Mutating an antibody Fv against an HU protein from Ferrovum sp.

The starting design was an antibody Fv set against a mostly helical patch on an HU family DNA-binding protein from Ferrovum sp.

Target sequence: MNKTEFVATIAAKTGSSKLATAIIVDAVLDSITDTLASGQEVTFAGFGAFKAIPKPARNGRNPATGESIAIPATTAPKFVPSKGLKDAVAKKV

Starting design: VH: QVQLQESGPGLVKPSETLSLTCSVSGGSISDAILTWIRQPPGKGLEWVGYILDNVLAQYNPSLKSRITISVAPSKNHFSLELTSMTAADTAVYYCARTEYENDEKKEYWGQGTLVTVSS VL: DIVMTQSPVSLPVTPGEPASISCNSSQSLLRYDGKYLLDWYLQKPGQSPKLMIYLASNRAFGVPDRFSGSGSGTDFTLKISRVEAEDVGVYYCMQSVKVPYTFGPGTRVDIK

A model of the two together, with the target as the first chain:
Amino acid sequence: MNKTEFVATIAAKTGSSKLATAIIVDAVLDSITDTLASGQEVTFAGFGAFKAIPKPARNGRNPATGESIAIPATTAPKFVPSKGLKDAVAKKV
Amino acid sequence: QVQLQESGPGLVKPSETLSLTCSVSGGSISDAILTWIRQPPGKGLEWVGYILDNVLAQYNPSLKSRITISVAPSKNHFSLELTSMTAADTAVYYCARTEYENDEKKEYWGQGTLVTVSS
Amino acid sequence: DIVMTQSPVSLPVTPGEPASISCNSSQSLLRYDGKYLLDWYLQKPGQSPKLMIYLASNRAFGVPDRFSGSGSGTDFTLKISRVEAEDVGVYYCMQSVKVPYTFGPGTRVDIK
């Protein structure tokens, strides 16, 4: 399901237009991105959390040549699902 | 093709309310971003605000509670009300309609109407 | 508010020669999907503004291919490969990434 299809689903659920729904969906995704880029987290209680995880610098290896390469420190986005979401996906009885 | 025309008073007294109407022909005001922009004489462009489907509206915070943008779907019009007018609000006021068709942005502007605030 | 600046303020051009206009924003105009929410407008003398370029590089309908937009982050450029007399007017950039949407101060393009 791509973004256009997802927007249509939300618009149908809410009775809103597709254009208005698309603007809000874009704003949600952009806000999560900006918040993580600032080093903060976004938490949706009962659904999960979006986190910015520090990754330390390390050395890697070029698999084609075997040569050592430096991998600089970075920050990676991560989604941590809640129990409710995990249970729903697992279809527990 | 889509055409827009602003209408309203050209002269407003200080402290009074400006009411402008934008008439849209050749296209619906539904599923389109309906925007007001103004330009003081000899100066640049200032975004006033927009409304979309009478449910999503954003206003320039510098104009705060003085703005109301509304739609009249039965007439295919949208409107701007700006209260407590001052000389700083003297400008050419434009209406615009923005739609997206196959991910292409299409935007149509009215010719603009000069509003002068004078005692 | 995102502050938009443009250079030059005035650009006299000779017909048939290229022209280049810069626009800078005080914050990145990047959206999560890699697109830049930067539009260019031309206001010809005595006329309303007309959308020329959207999303930094897409030409609007009916805009000649001598116009091109480029840039990323906070730095954007509008180029005219061969200026024609009908290209005179004031060019504005505008950001729509954050409310209030803001325009640059404009660049006046005139024939020498």

Residues are numbered sequentially along each chain, and those without a VH or VL prefix belong to the target. All structures and outcomes here were computed, and none was tested by experiment.

In CDR-H2, VH Leu52 packed against Leu19 and Ala20, VH Leu56 lay on Ile23, and VH Asp53 hydrogen-bonded to Ser17 in the adjoining loop. VH Tyr100 of CDR-H3 also rested on Leu19. Farther along the helix, CDR-L1 met Asp26, Leu29 and Asp30 through VL Arg31 and VL Tyr32. This design was the first lead, and each variant was built on the lead of the moment.

1. VL Arg31→His replaced the CDR-L1 residue that formed a salt bridge with Asp26. The variant scored far below the starting design and could not be placed on the target with confidence. Histidine is shorter and mostly uncharged at neutral pH, so it probably could not sustain the ion pair.

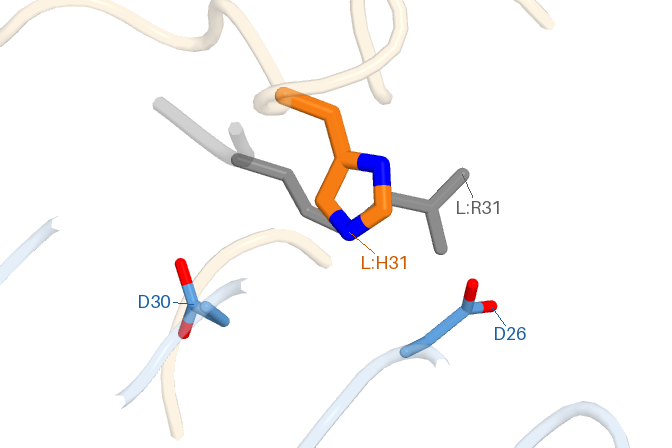
VL Arg31→His near Asp26 and Asp30, with the old side chain in gray, the new one in orange and target residues in blue. These views use one predicted model apiece and draw its polar contacts as dashes; some don't hold up in repeat predictions, and the text doesn't count them.

2. VL Leu30→Ile altered a CDR-L1 side chain that only grazed Asp30. The modelled interaction was essentially unchanged. Isoleucine made no lasting contact, which suggests that the original touch mattered little. The lead stayed as it was.

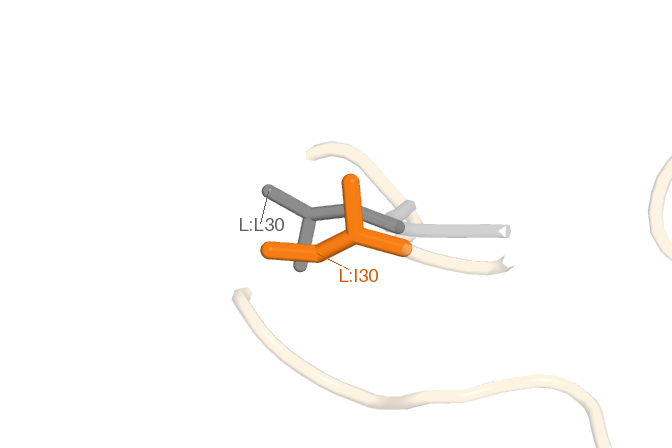
VL Leu30→Ile, with no target residue near enough to be drawn.

3. VL Arg31→Leu + VL Tyr32→Trp changed both the salt-bridging arginine and the tyrosine beside it. The tyrosine had hydrogen-bonded to Asp26, packed against Asp26, Leu29 and Asp30, and made a backbone hydrogen bond with Asp30. The pair badly underperformed in silico, and no reliable pose emerged. Leucine has no charge to offer Asp26, and tryptophan is bulkier and lacks the hydroxyl, so either could have been responsible.

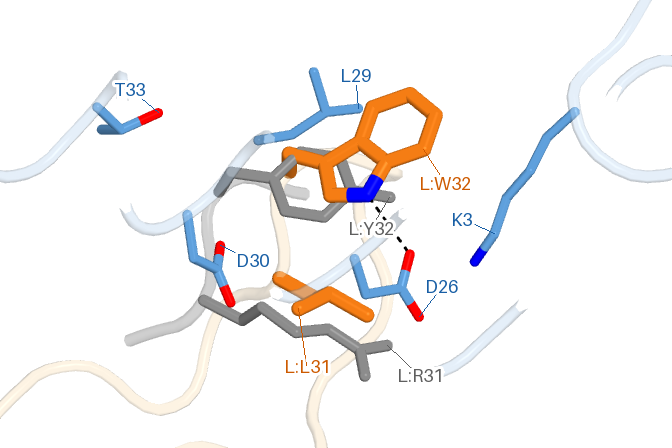
VL Arg31→Leu + VL Tyr32→Trp beside Lys3, Asp26, Leu29, Asp30 and Thr33.

4. VH Leu52→Thr put a smaller, more polar residue where leucine had packed on Leu19 and Ala20. It scored level with the current lead and was not kept. Threonine only brushed Ala20 and Ile23, so leucine's full bulk appeared dispensable.

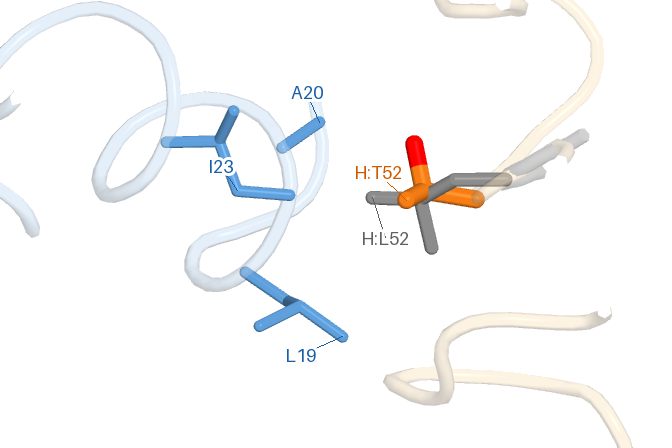
VH Leu52→Thr facing Leu19, Ala20 and Ile23.

5. VH Leu52→Trp + VH Tyr100→Leu changed two residues that lay on Leu19, the first also touching Ala20. The modelled interaction became much weaker, with no dependable pose. Tryptophan may have been too large to fit against the helix, but its effect could not be separated from the loss of the tyrosine.

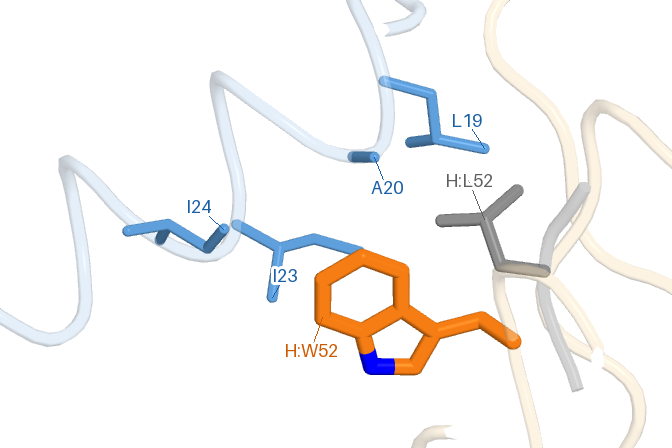
VH Leu52→Trp near Leu19, Ala20, Ile23 and Ile24.

6. VL Leu30→Tyr + VL Tyr32→Phe enlarged the residue that skimmed Asp30 and took the hydroxyl off the ring lying across Asp26, Leu29 and Asp30. This variant fell far below the current lead, and its placement was uncertain. A lost hydrogen bond to Asp26, crowding in CDR-L1, or both could have explained it.

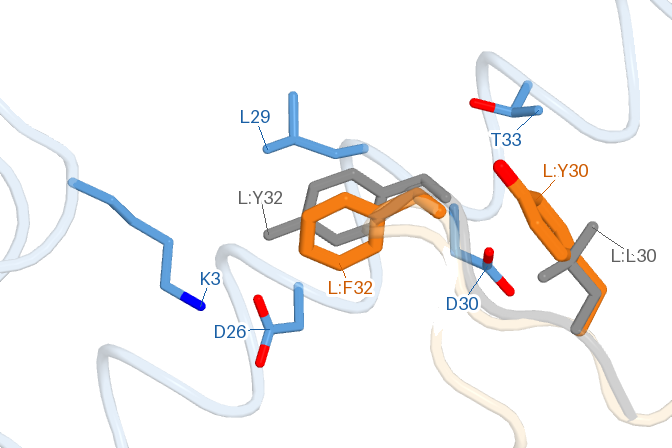
VL Leu30→Tyr + VL Tyr32→Phe laid onto the earlier design's pose, with Lys3, Asp26, Leu29, Asp30 and Thr33.

7. VH Ala57→Ile enlarged a CDR-H2 residue that had no steady contact with the target. The variant outperformed the starting design in silico and became the current lead. Isoleucine made no steady contact either, so the contacts did not explain the gain. An indirect effect on the shape of the loop was one possibility.

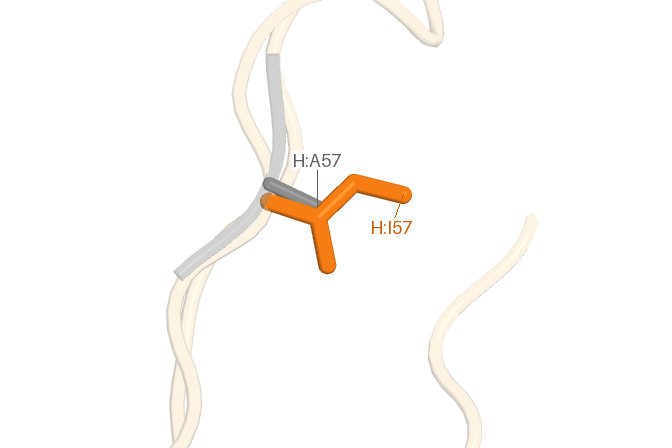
VH Ala57→Ile, with no target residue close enough to appear.

8. VL Tyr32→Phe, this time alone, removed the hydroxyl from the tyrosine that hydrogen-bonded to Asp26. It scored below the current lead. The ring still packed on Asp26, Leu29 and Asp30, and the backbone hydrogen bond survived, so the missing bond to Asp26 was the likely cost. The drop was milder than in variant 6, hinting that VL Leu30→Tyr had added harm there, although the lead had changed in between.

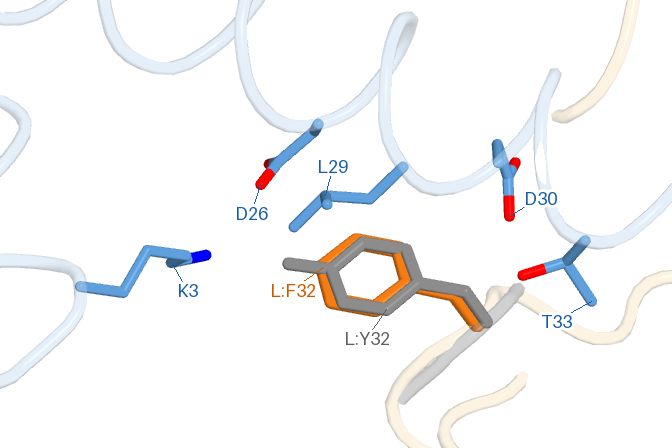
VL Tyr32→Phe among Lys3, Asp26, Leu29, Asp30 and Thr33.

9. VH Asp53→Pro replaced the CDR-H2 residue that hydrogen-bonded to Ser17. The mutation was expected to hurt binding severely. Proline made no steady contact, VH Leu56 came away from Ile23 and Ile24, and VH Asp31 lost a hydrogen bond to the Leu19 backbone. These wider losses suggested that proline's rigid ring had distorted the loop as well as removing a polar partner.

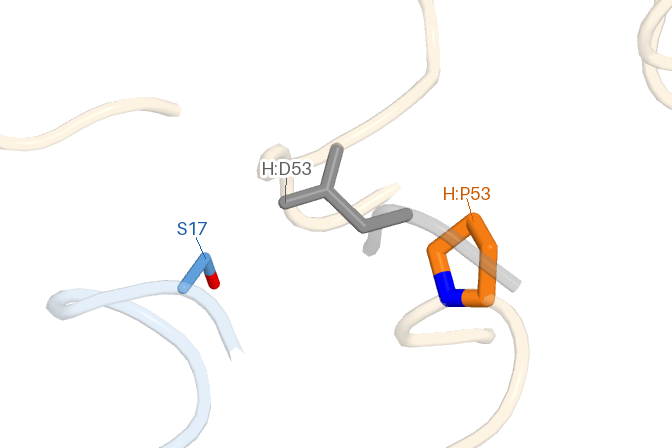
VH Asp53→Pro next to Ser17.

10. VL Tyr32→Ser kept a hydroxyl but removed the ring that covered Asp26, Leu29 and Asp30. The modelled interaction weakened sharply. Serine touched Leu29 and hydrogen-bonded to Asp30, with the backbone bond intact, but no longer reached Asp26. VL Arg31 gained packing on Asp26 and VL Asp33 a salt bridge with Lys3, yet these apparently could not make up for the ring and the reach it gave the hydroxyl.

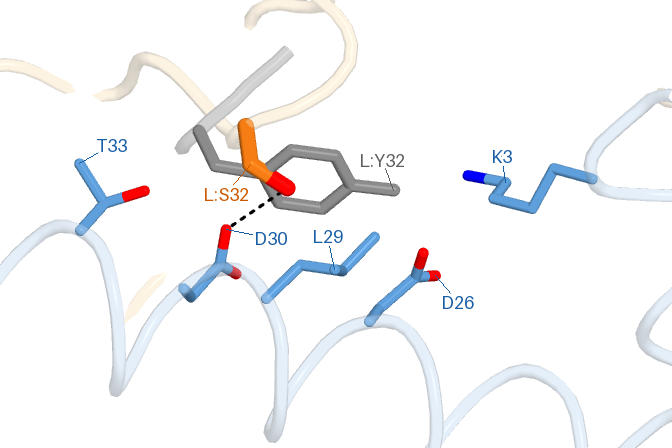
VL Tyr32→Ser with Lys3, Asp26, Leu29, Asp30 and Thr33.

11. VH Val55→Ile lengthened a CDR-H2 side chain that rested on Ala20. It made no appreciable difference in silico, and the current lead stood. Isoleucine rested on the same alanine, so the extra carbon seemed to find nothing new to cover.

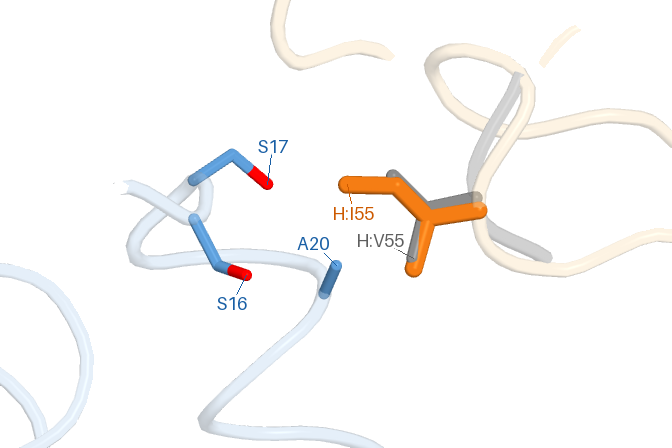
VH Val55→Ile near Ser16, Ser17 and Ala20.

12. VH Tyr100→Val + VL Tyr32→Arg replaced one tyrosine on Leu19 and another spanning Asp26, Leu29 and Asp30. Together they scored far below the current lead. Valine scarcely reached Leu19. Arginine packed on Leu29, hydrogen-bonded to its backbone and to Thr33, and formed a salt bridge with Asp30. However, VL Arg31 lost its bridge to Asp26, VH Ile33 left Ile23, and VH Asp31 lost its bond to the Leu19 backbone. The Fv seemed to have shifted at the expense of established contacts, though neither mutation could be singled out.

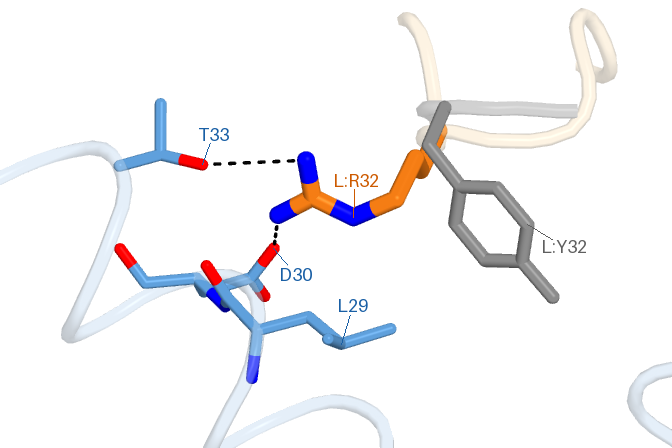
VL Tyr32→Arg with Leu29, Asp30 and Thr33, the old binder laid onto the new pose.

13. VL Tyr32→Gln put a flexible amide in place of the ring that lay along the helix and bonded to Asp26. The variant underperformed by a wide margin in silico. Only packing on Leu29 remained, suggesting that a polar group was of little use without a rigid, broad side chain to position it.

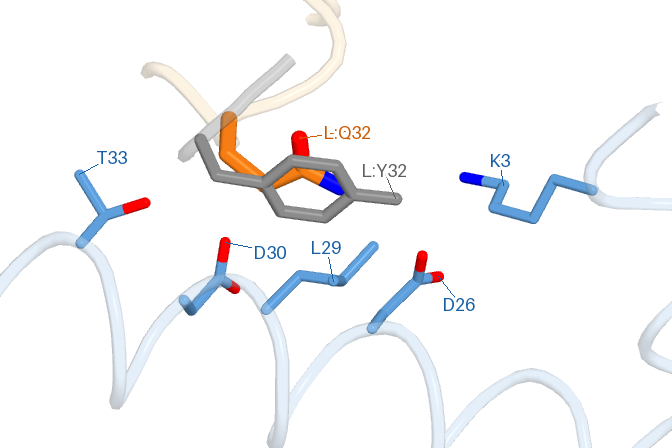
VL Tyr32→Gln beside Lys3, Asp26, Leu29, Asp30 and Thr33.

14. VH Leu52→Val + VH Val55→Glu changed two CDR-H2 residues, the first packed on Leu19 and Ala20 and the second on Ala20. The modelled interaction got stronger, and this variant became the current lead. Valine kept both contacts and added Ile23, while glutamate lay against Ser16 and Ser17 and hydrogen-bonded to the Ser17 backbone. VH Asp53 gained packing on Ser17 and VL Arg31 on Asp30, whereas VH Tyr100 left Leu19 and VH Asp31 lost its bond to that residue's backbone. A compact residue on the helix and a polar one at the serine loop plausibly improved the fit, but the credit belonged to the pair.

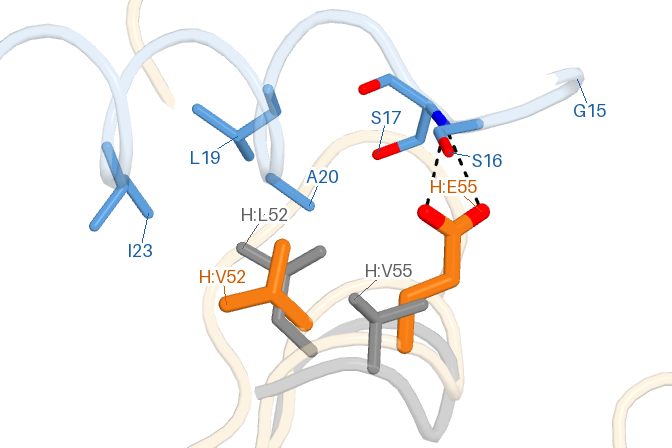
VH Leu52→Val + VH Val55→Glu with Gly15, Ser16, Ser17, Leu19, Ala20 and Ile23.

15. VH Asp31→Asn neutralized a CDR-H1 residue that by now only brushed Leu19. The result matched the current lead, which was retained. Asparagine made the same faint contact, so the charge here appeared unimportant.

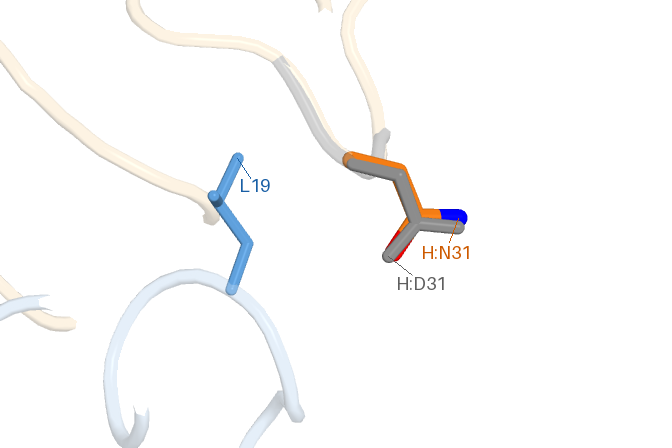
VH Asp31→Asn near Leu19.

16. VL Val97→Lys introduced a long, positively charged side chain at a CDR-L3 position with no steady target contact. The mutation was expected to help binding and was carried forward in the new lead. Lysine formed salt bridges with Asp30 and Asp34. These aspartates sit one helical turn apart, which probably let a single amine serve both and extend the interface.

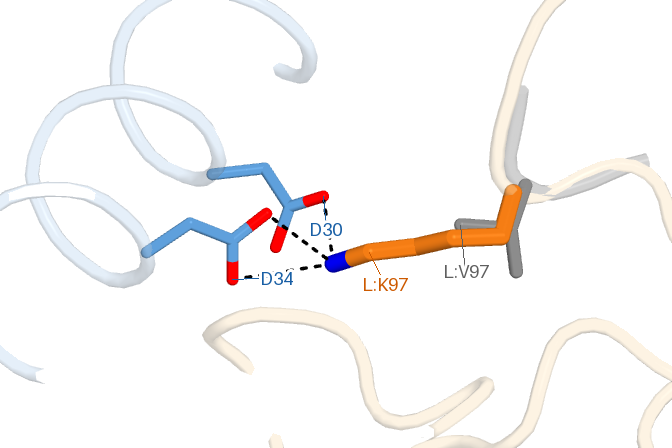
VL Val97→Lys with Asp30 and Asp34.

17. VL Tyr32→Ile replaced a tyrosine that now hydrogen-bonded to Lys3 and Asp26, packed on Asp26, Leu29, Asp30 and Thr33, and kept its backbone bond with Asp30. The variant scored far below the current lead. Isoleucine touched only Leu29. VL Arg31 lost its hold on Asp26 and Asp30, and VL Lys97 its bridge to Asp30, suggesting that the tyrosine also kept the nearby charged residues in position.

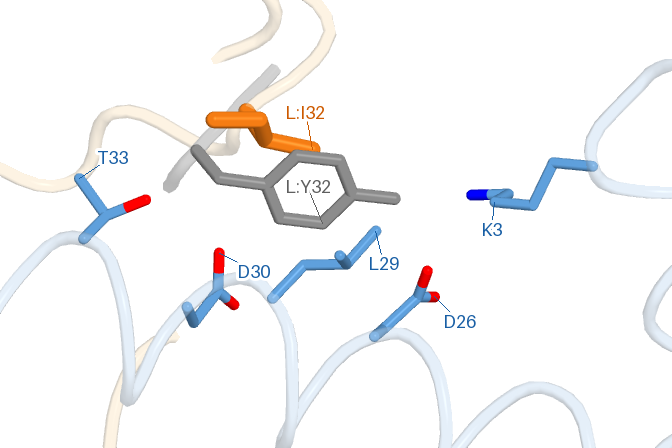
VL Tyr32→Ile among Lys3, Asp26, Leu29, Asp30 and Thr33.

18. VH Asn102→Gly removed a CDR-H3 side chain that made no lasting contact with the target. The modelled interaction was about the same, and the mutation was not kept. Glycine also stayed clear, consistent with a position outside the interface.

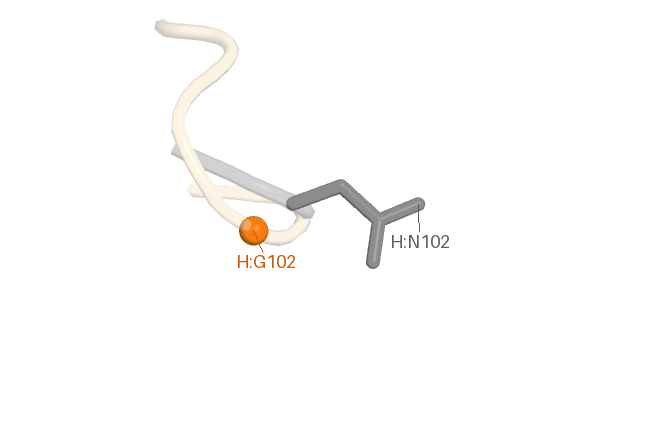
VH Asn102→Gly, with no target residue within drawing range.

The best design was variant 16, carrying VH Leu52→Val + VH Val55→Glu + VH Ala57→Ile + VL Val97→Lys. It far outperformed the starting design in silico, although confidence in its predicted interface was only moderate.

Final design: VH: QVQLQESGPGLVKPSETLSLTCSVSGGSISDAILTWIRQPPGKGLEWVGYIVDNELIQYNPSLKSRITISVAPSKNHFSLELTSMTAADTAVYYCARTEYENDEKKEYWGQGTLVTVSS VL: DIVMTQSPVSLPVTPGEPASISCNSSQSLLRYDGKYLLDWYLQKPGQSPKLMIYLASNRAFGVPDRFSGSGSGTDFTLKISRVEAEDVGVYYCMQSKKVPYTFGPGTRVDIK

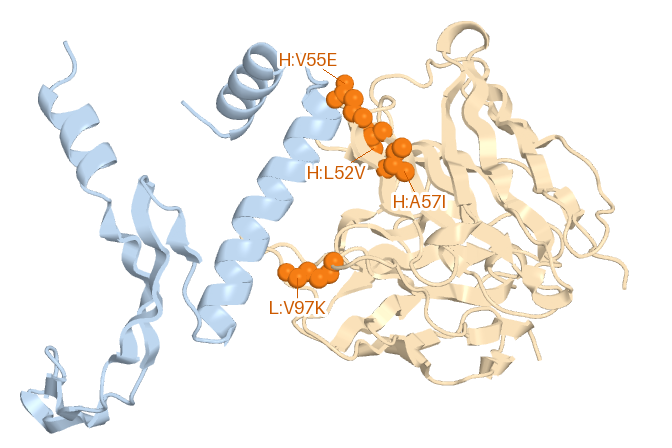
The final complex, with the target in pale blue, the binder in pale orange and side chains that differ from the start as orange spheres.

Against this target, the predictions favored positive charge along the acidic stretch of the helix, with VL Arg31 on Asp26 and VL Lys97 between Asp30 and Asp34. They favored tyrosine at VL 32, where both ring and hydroxyl appeared to count: phenylalanine fell short, and serine, glutamine and isoleucine fell far short. Over Leu19, Ala20 and Ile23, the preferred design used aliphatic side chains, with VH Val52 flanked by VH Ile33 and VH Leu56. At the Ser16 and Ser17 loop it used hydrogen-bond acceptors, VH Asp53 and VH Glu55. VH Ile57 was also favored, for no evident reason in the contacts.

The predictions argued against replacing VL Arg31 or VL Tyr32 and against proline at VH 53. Large aromatics at VH 52 or VL 30 also looked risky, though they were tried only alongside other mutations. New polar contacts were not expected to pay off when they came at the cost of those to Asp26.